Designing a minibinder for a DUF1292 domain-containing protein from Cohnella

Target sequence, which may be one domain of the protein: MKVHIISAKMTHDEETGYVGQIQFEVEQHKQPYEVTIQSDNGRNNWSYALNFGSQSGSEEEIQAVDERLEEDDAFFEQFVIAANNSLKASD

Starting binder, 90 residues: GIKSARFYKDEDGNNVLEAVTEDGREIKIIAYSPYISEKFLLTIILPPLVEKPSDHLPIVRLKSEKGSKKFKIEKDENGEYIIREEEESQ

Co-folded model of the target and the binder:
């Protein structure tokens, strides 16, 4: 499953912790996605919400993305890294 | 955006978030899981419901060192959102 990150943003707030938003495409999928991630410390124990990026699309395709996010830590970490790069750039 | 939000526990001990959007929509979310905190509701759950209210409810997970938990978001017959832990596949 090949991902193309369209945009990524991370914010840090004492009350909400680290909150990232990443828009991305998956090769051969019909539509883009958005994933929101949150962690208190920015290192582990991430929560996420996965949505279609614009319009509702293929349920089978988004379920496959969710399964990959859960099963493959390296796949998940690419979104964390992309969002973190946004935070470092705003220093 | 959100005009106001209120977090409380209901009579059964479930975490509840009530919010009013700036355009006047009322959003109520009832979490039937102790793992769904106020912060989780505010950061992960509420924003997509505000931004994209219509077509598809998000797929939500909490990942930890001990594994992941998947949550199902449903809209009940009253238009309120409910969140439950989804049974894991075996």
């Amino acid at each position: 499953m090949k991902v193309h990150i369209i945009s990524a943003k991370m914010t840090h707030d004492e009350e909400t912790g680290y909150v990232g938003q990443i828009q991305f495409e998956v090769e051969q999928h019909k539509q883009p996605y958005e994933v929101t991630i949150q962690s208190d410390n920015g290192r582990n124990n991430w929560s996420y919400a996965l949505n279609f990026g614009s319009q509702s699309g293929s349920e089978e395709e988004i379920q496959a993305v969710d399964e990959r996010l859960e099963e493959d830590d390296a796949f998940f970490e690419q979104f964390v890294i992309a969002a973190n790069n946004s935070l470092k750039a705003s220093d | 955006g959100i005009k106001s939000a209120r977090f409380y526990k209901d009579e059964d001990g479930n975490n509840v978030l009530e919010a009013v959007t700036e355009d006047g929509r009322e959003i109520k979310i009832i979490a039937y899981s102790p793992y769904i905190s106020e912060k989780f509701l505010l950061t992960i759950i509420l924003p997509p419901l505000v931004e994209k209210p219509s077509d598809h409810l998000p797929i939500v997970r909490l990942k930890s060192e001990k594994g992941s938990k998947k949550f199902k978001i449903e809209k009940d017959e009253n238009g309120e959102y409910i969140i439950r832990e989804e049974e894991e596949s075996q």

The site combines a sheet face, an exposed strand edge and an acidic helix. Binder strand 4 pairs with that edge through backbone hydrogen bonds from Ile59, Arg61 and Lys63 to target Leu50, Tyr48 and Trp46. Binder helix 1 lays Lys39, Phe40, Thr43 and Ile44 across the sheet, while binder Arg61 and Lys70 form salt bridges with Asp66 on the target helix.

All structures and changes in binding described here are computed, and none has been checked by experiment. Each mutant is compared with its parent, the best design up to that point.

1. Problem: What does L62I/K69R, in binder strands 4 and 5, do to the starting design? Solution: It is predicted to strengthen binding, and this mutant becomes the parent. Binder Leu62 grazes target Trp46 and Ser47, whereas isoleucine grazes only Ser47. Binder residue 69 has no lasting target contact in either form. Nearby, binder Lys63 trades its backbone pairing with target Trp46 for a bond to Ser47 and a contact with Asn45. The β-branched isoleucine may suit the strand better, but the edits are not tested separately.

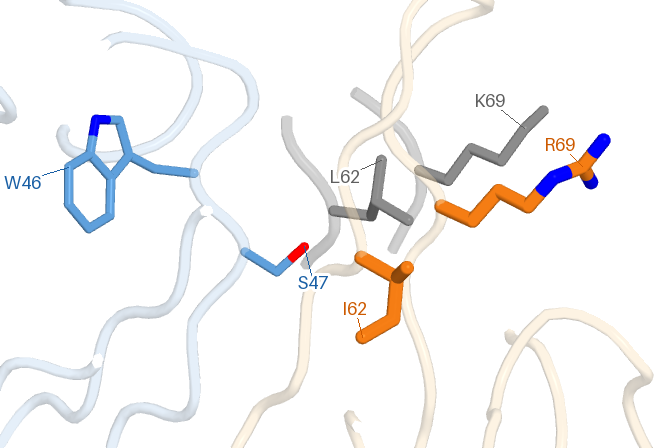
L62I/K69R is shown with target Trp46 and Ser47, with old side chains in gray, new ones in orange and target residues in blue. Dashes in these pictures mark polar contacts in a single prediction; the discussion ignores those that don't recur across predictions.

2. Problem: How does F40Y, in binder helix 1, compare with the parent? Solution: It ranks higher and is carried forward. Both rings rest against target Ser47. A hydroxyl may suit this rather polar patch of sheet, but no new hydrogen bond appears, so the contacts leave the gain unexplained.

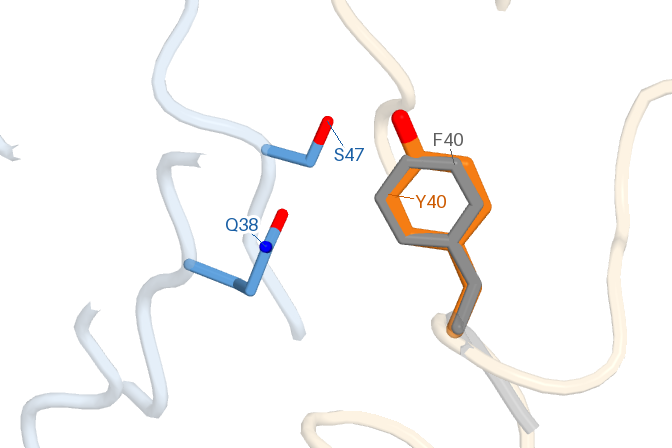
F40Y is shown with target Gln38 and Ser47.

3. Problem: What follows from L57I/I62W, in binder strand 4 and the loop before it? Solution: Predicted binding is greatly reduced, and the parent stays. Binder residue 57 loses a faint contact with target Asn51. The tryptophan lies against target Asn45 and Ser47 and bonds to the Asn45 backbone, but binder Lys52 and His56 lose hydrogen bonds to target Gly53 and Asn51, respectively. Fitting a large ring at one end of the strand may disturb the other end, although L57I could contribute.

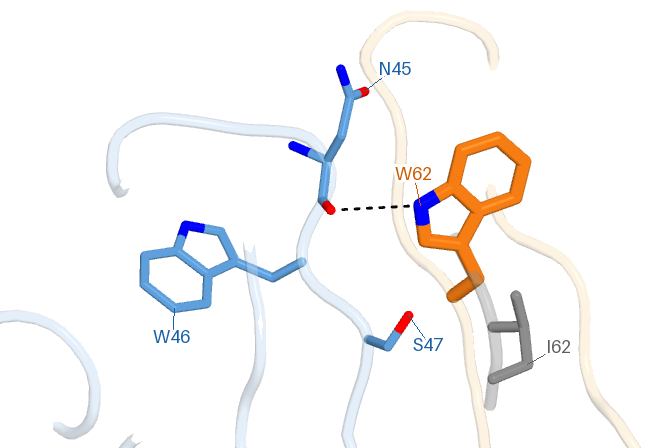
I62W is shown with target Asn45, Trp46 and Ser47.

4. Problem: How does K39H/S68R, in binder helix 1 and strand 5, fare? Solution: It is inferior by the score and is dropped. Binder Lys39 forms a salt bridge with target Asp40, which histidine replaces with hydrogen bonds to target Gln38 and Asp40. Binder Arg68 turns the serine's hydrogen bond with target Glu70 into a salt bridge and also reaches target Trp46 and Tyr48. Losing the charge pair at Asp40 may outweigh these additions, though neither edit is isolated.

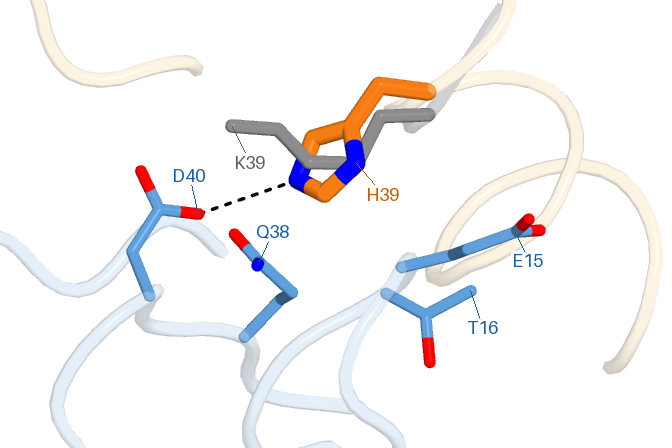
K39H is shown with target Glu15, Thr16, Gln38 and Asp40.

5. Problem: What is the effect of D55S, in the binder loop after helix 1? Solution: Predicted binding is essentially unchanged, so the edit is not kept. The aspartate only brushes target Ser56, while the serine hydrogen-bonds to it. Such a bond between loops probably gains little over bonding to water.

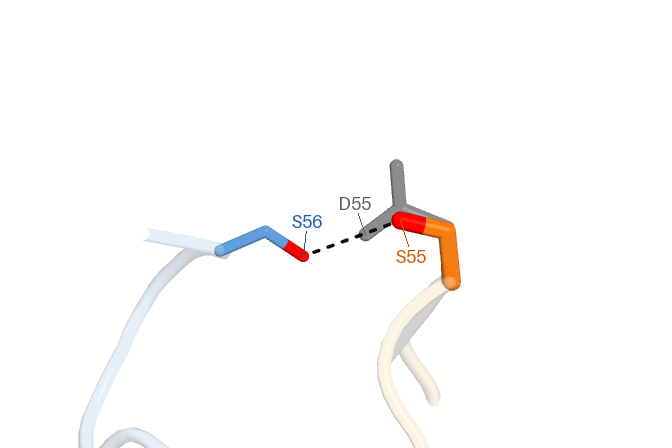
D55S is shown with target Ser56.

6. Problem: Where does H56S/L57S, in the same loop, rank? Solution: It ranks about level with the parent, which is retained. Binder His56 hydrogen-bonds to target Asn51 and Glu59 and leans on target Phe52 and Ile62, whereas its replacement merely skims target Ser56. Binder residue 57 loses its light touch on target Asn51. New contacts from binder Ile44 to target Ala49 and from binder Ile59 to target Gln63 may compensate. A well-connected residue is not necessarily an essential one.

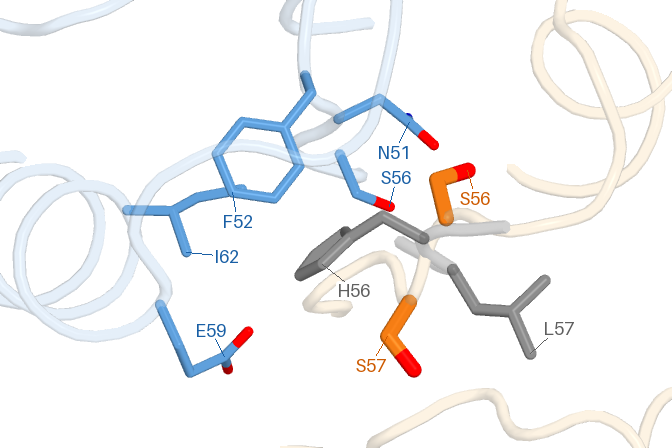
H56S/L57S is shown with target Asn51, Phe52, Ser56, Glu59 and Ile62.

7. Problem: What does E65H, in the loop after binder strand 4, do? Solution: The mutant is about equal by the score and is not adopted. The glutamate only just reaches target Asn45, and the histidine finds no regular partner, which suggests that this position contributes little.

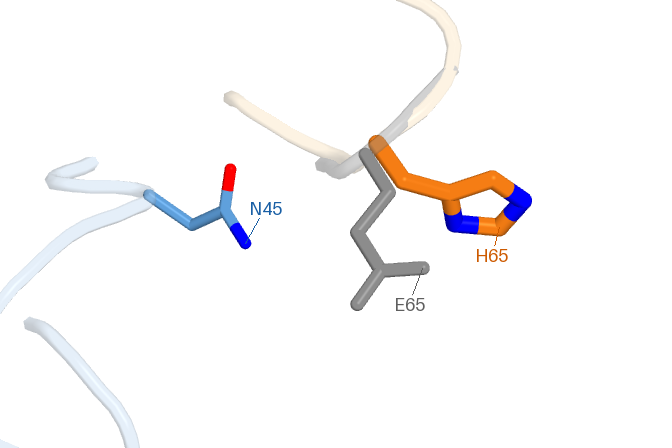
E65H is shown with target Asn45.

8. Problem: How does E51K/K52A, at the end of binder helix 1, compare? Solution: It is superior by the score and becomes the parent. Binder Glu51 hydrogen-bonds to target Gln21 but sits near the like charge of target Glu34. Lysine instead lies along Glu34 and forms a salt bridge with it. Binder Ala52 gives up the old lysine's contacts with target Gly53, while binder Pro53 and Ser54 settle against the target loop from Gly53 to Gln55. Turning repulsion into attraction is a plausible cause, but the loop's new fit may matter too.

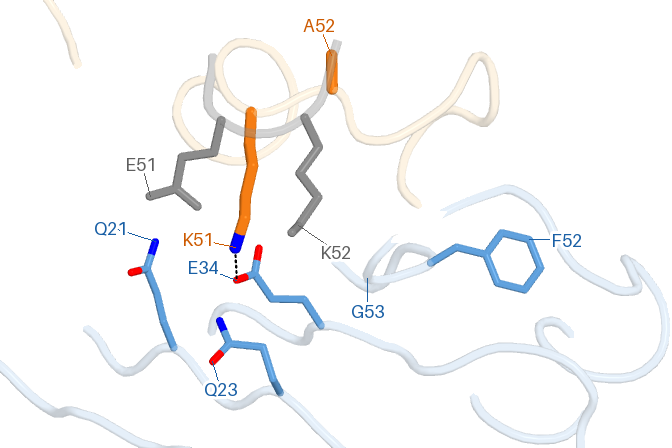
E51K/K52A is shown with target Gln21, Gln23, Glu34, Phe52 and Gly53.

9. Problem: What follows from R6V/I44V, in binder strand 1 and helix 1? Solution: The pair is predicted to weaken binding and is set aside. Binder residue 6 holds no target contact before or after. Binder Ile44 spans target Thr36, Ile37, Gln38, Ser47 and Tyr48, but valine keeps only Thr36, and binder Pro53 and Ser54 lose contacts with the target loop. The shorter side chain probably underfills its place on the sheet, though this mutant alone cannot exclude an effect of R6V.

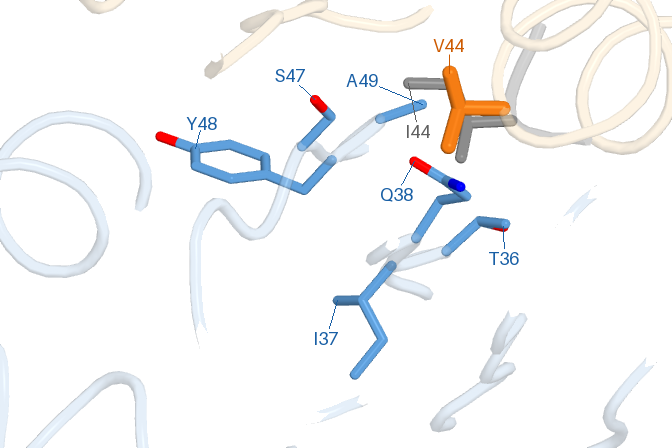
I44V is shown with target Thr36, Ile37, Gln38, Ser47, Tyr48 and Ala49.

10. Problem: What does I44V do by itself? Solution: It ranks lower, so the parent keeps isoleucine. Valine here touches target Thr36, Ile37 and Gln38 but misses Ser47 and Tyr48 on the neighboring strand. Binder Lys39 and Tyr40 also lose their packing against target Gln38 and Ser47. Removing a single carbon is enough to reduce predicted binding, apparently because isoleucine's reach lets the helix cover both strands.

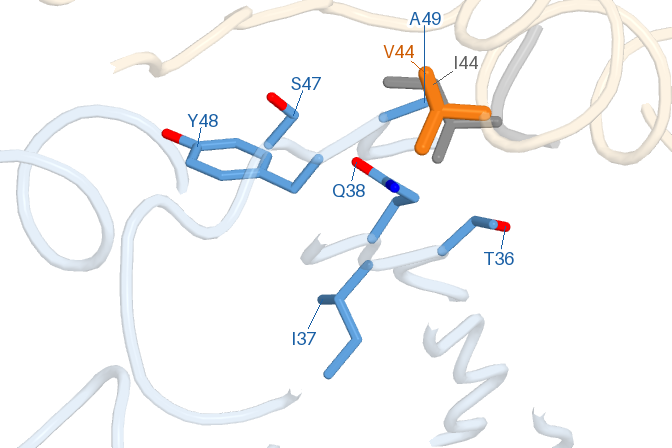
I44V is shown beside target Thr36 to Gln38 and Ser47 to Ala49.

11. Problem: How does V60L, in binder strand 4, fare? Solution: Predicted binding is reduced, and valine stays. Either side chain sits against target Ala49, so leucine gains no partner, while binder Pro53 and Ser54 lose contacts with target Gly53, Gln55 and Ser56. A longer side chain without β-branching may fit the paired strand less well and displace the adjoining loop.

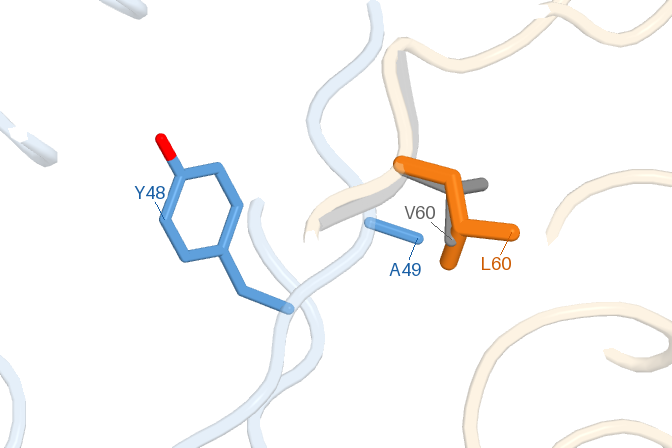
V60L is shown with target Tyr48 and Ala49.

12. Problem: Where does I62R/E65R, in binder strand 4 and the following loop, rank? Solution: It ranks far lower and is discarded. Binder Arg62 makes only glancing contact with target Trp46 and Ser47, and binder residue 65 moves its faint contact from target Asn45 to Asn44. Neither arginine forms a salt bridge, despite the acidic target. Binder Lys39 slips off target Gln38, and binder Pro53 off target Gly53 and Ser54. As with tryptophan, bulk at binder position 62 may shift the interface, though E65R could share the blame.

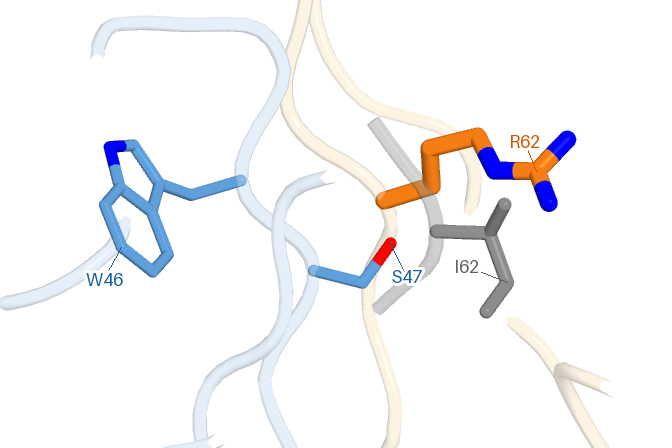
I62R is shown with target Trp46 and Ser47.

13. Problem: What is the effect of I44V/I73V, in binder helix 1 and strand 5? Solution: The mutant is inferior by the score, and the parent stands. Binder Val44 keeps target Thr36 and Gln38 but loses Ile37, Ser47 and Tyr48. Binder residue 73 has no persistent target contact in either form. The result resembles I44V alone, so the shortened helix side chain is the likely cause.

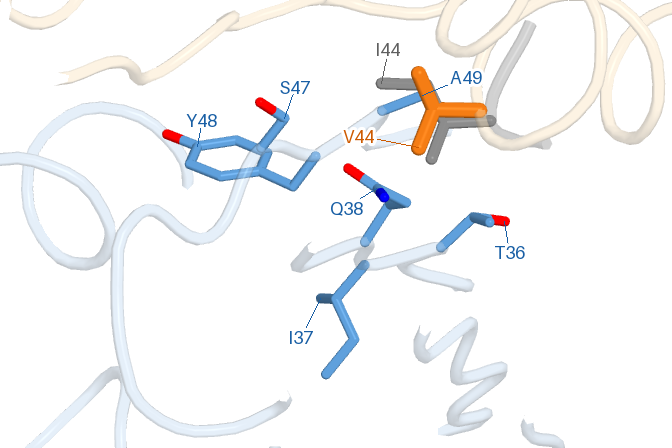
I44V is shown among target Thr36, Ile37, Gln38, Ser47, Tyr48 and Ala49.

14. Problem: What does I44F/K70T, also in binder helix 1 and strand 5, do? Solution: It is predicted to weaken binding greatly and is not kept. Phenylalanine retains the isoleucine's partners and adds target Ala49, but binder Tyr40, Thr43 and Lys51 lose packing against target Ser47, Gln38 and Glu34, respectively. Threonine forfeits binder Lys70's salt bridge with target Asp66 and its hydrogen bond to target Gln63. The ring may prop the helix off the sheet, and the lost charge pair may be costly, but their shares cannot be separated.

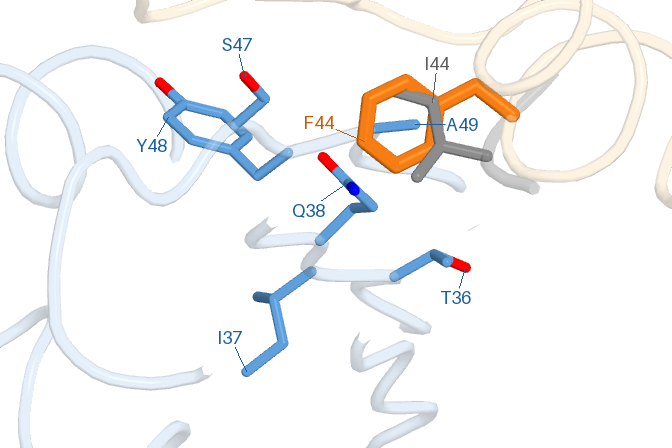
I44F is shown with target Thr36, Ile37, Gln38, Ser47, Tyr48 and Ala49.

15. Problem: How does K39H/S54A, in binder helix 1 and the following loop, compare? Solution: It is far inferior by the score, leaving the parent in place. Binder His39 touches target Thr16 and bonds to target Gln38, but the salt bridge with target Asp40 is gone. Binder Ala54 loses the serine's contact with target Gln55 and its hydrogen bond to target Ser56. Both mutants containing K39H rank lower, which hints that the lysine's charge matters, and removing the loop hydroxyl may add to the cost here.

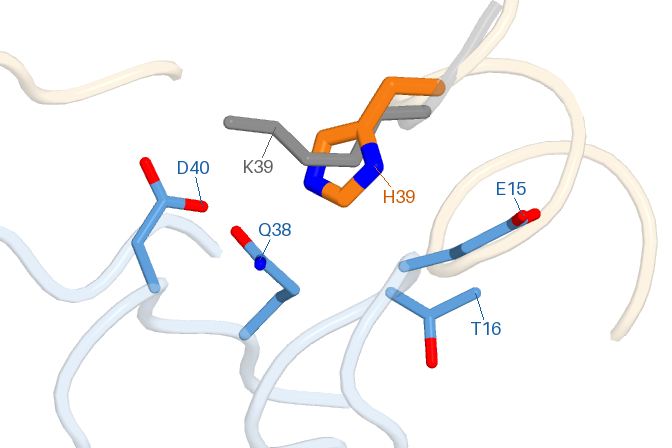
K39H is shown beside target Glu15, Thr16, Gln38 and Asp40.

16. Problem: What follows from K51H/V60K, in binder helix 1 and strand 4? Solution: Predicted binding is sharply reduced, and neither edit is adopted. Histidine, shorter than lysine and usually neutral, loses the salt bridge with target Glu34. Binder Lys60 still meets target Ala49 but brings a charge with no acidic partner, and binder Pro53 shifts along the target loop. Either edit could be responsible, given the earlier results at both positions.

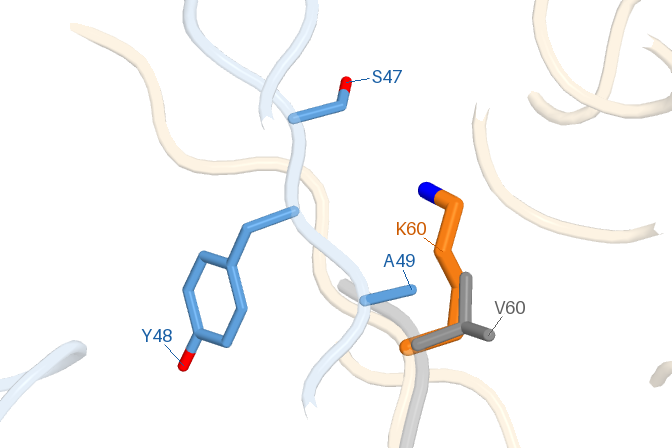
V60K is shown with target Ser47, Tyr48 and Ala49.

The best design overall is mutant 8, which carries F40Y/E51K/K52A/L62I/K69R. It ranks far higher than the start, and its interface is predicted with confidence.

Final sequence: GIKSARFYKDEDGNNVLEAVTEDGREIKIIAYSPYISEKYLLTIILPPLVKAPSDHLPIVRIKSEKGSRKFKIEKDENGEYIIREEEESQ

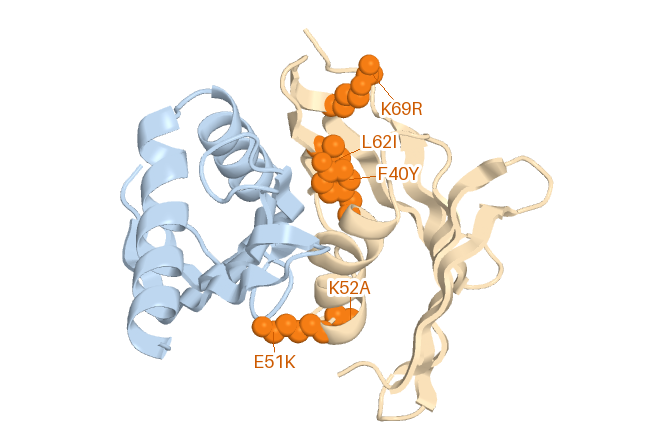
The whole final complex is shown with the target in pale blue, the binder in pale orange and the side chains that differ from the start as orange spheres.

The predictions favor a binder that pairs a strand with target Tyr48 and Leu50, through binder Ile59 and Arg61, and seats a helix on the adjoining sheet. On that helix they favor tyrosine over phenylalanine at position 40 and isoleucine over valine at 44, and on the binder strand valine over leucine at 60. Each of these preferences is shown by a lone edit.

Combined edits suggest, less firmly, a compact isoleucine at binder position 62, serine at 54 against the target loop, and lysines at 39, 51 and 70 facing target Asp40, Glu34 and Asp66. Binder loop positions 55, 56, 57 and 65 appear to tolerate some change. The predictions argue against shortening binder Ile44 or lengthening binder Val60, and probably against an aromatic ring at 44, bulk at 62, an acid facing target Glu34, and positive charge placed in the interface without a partner.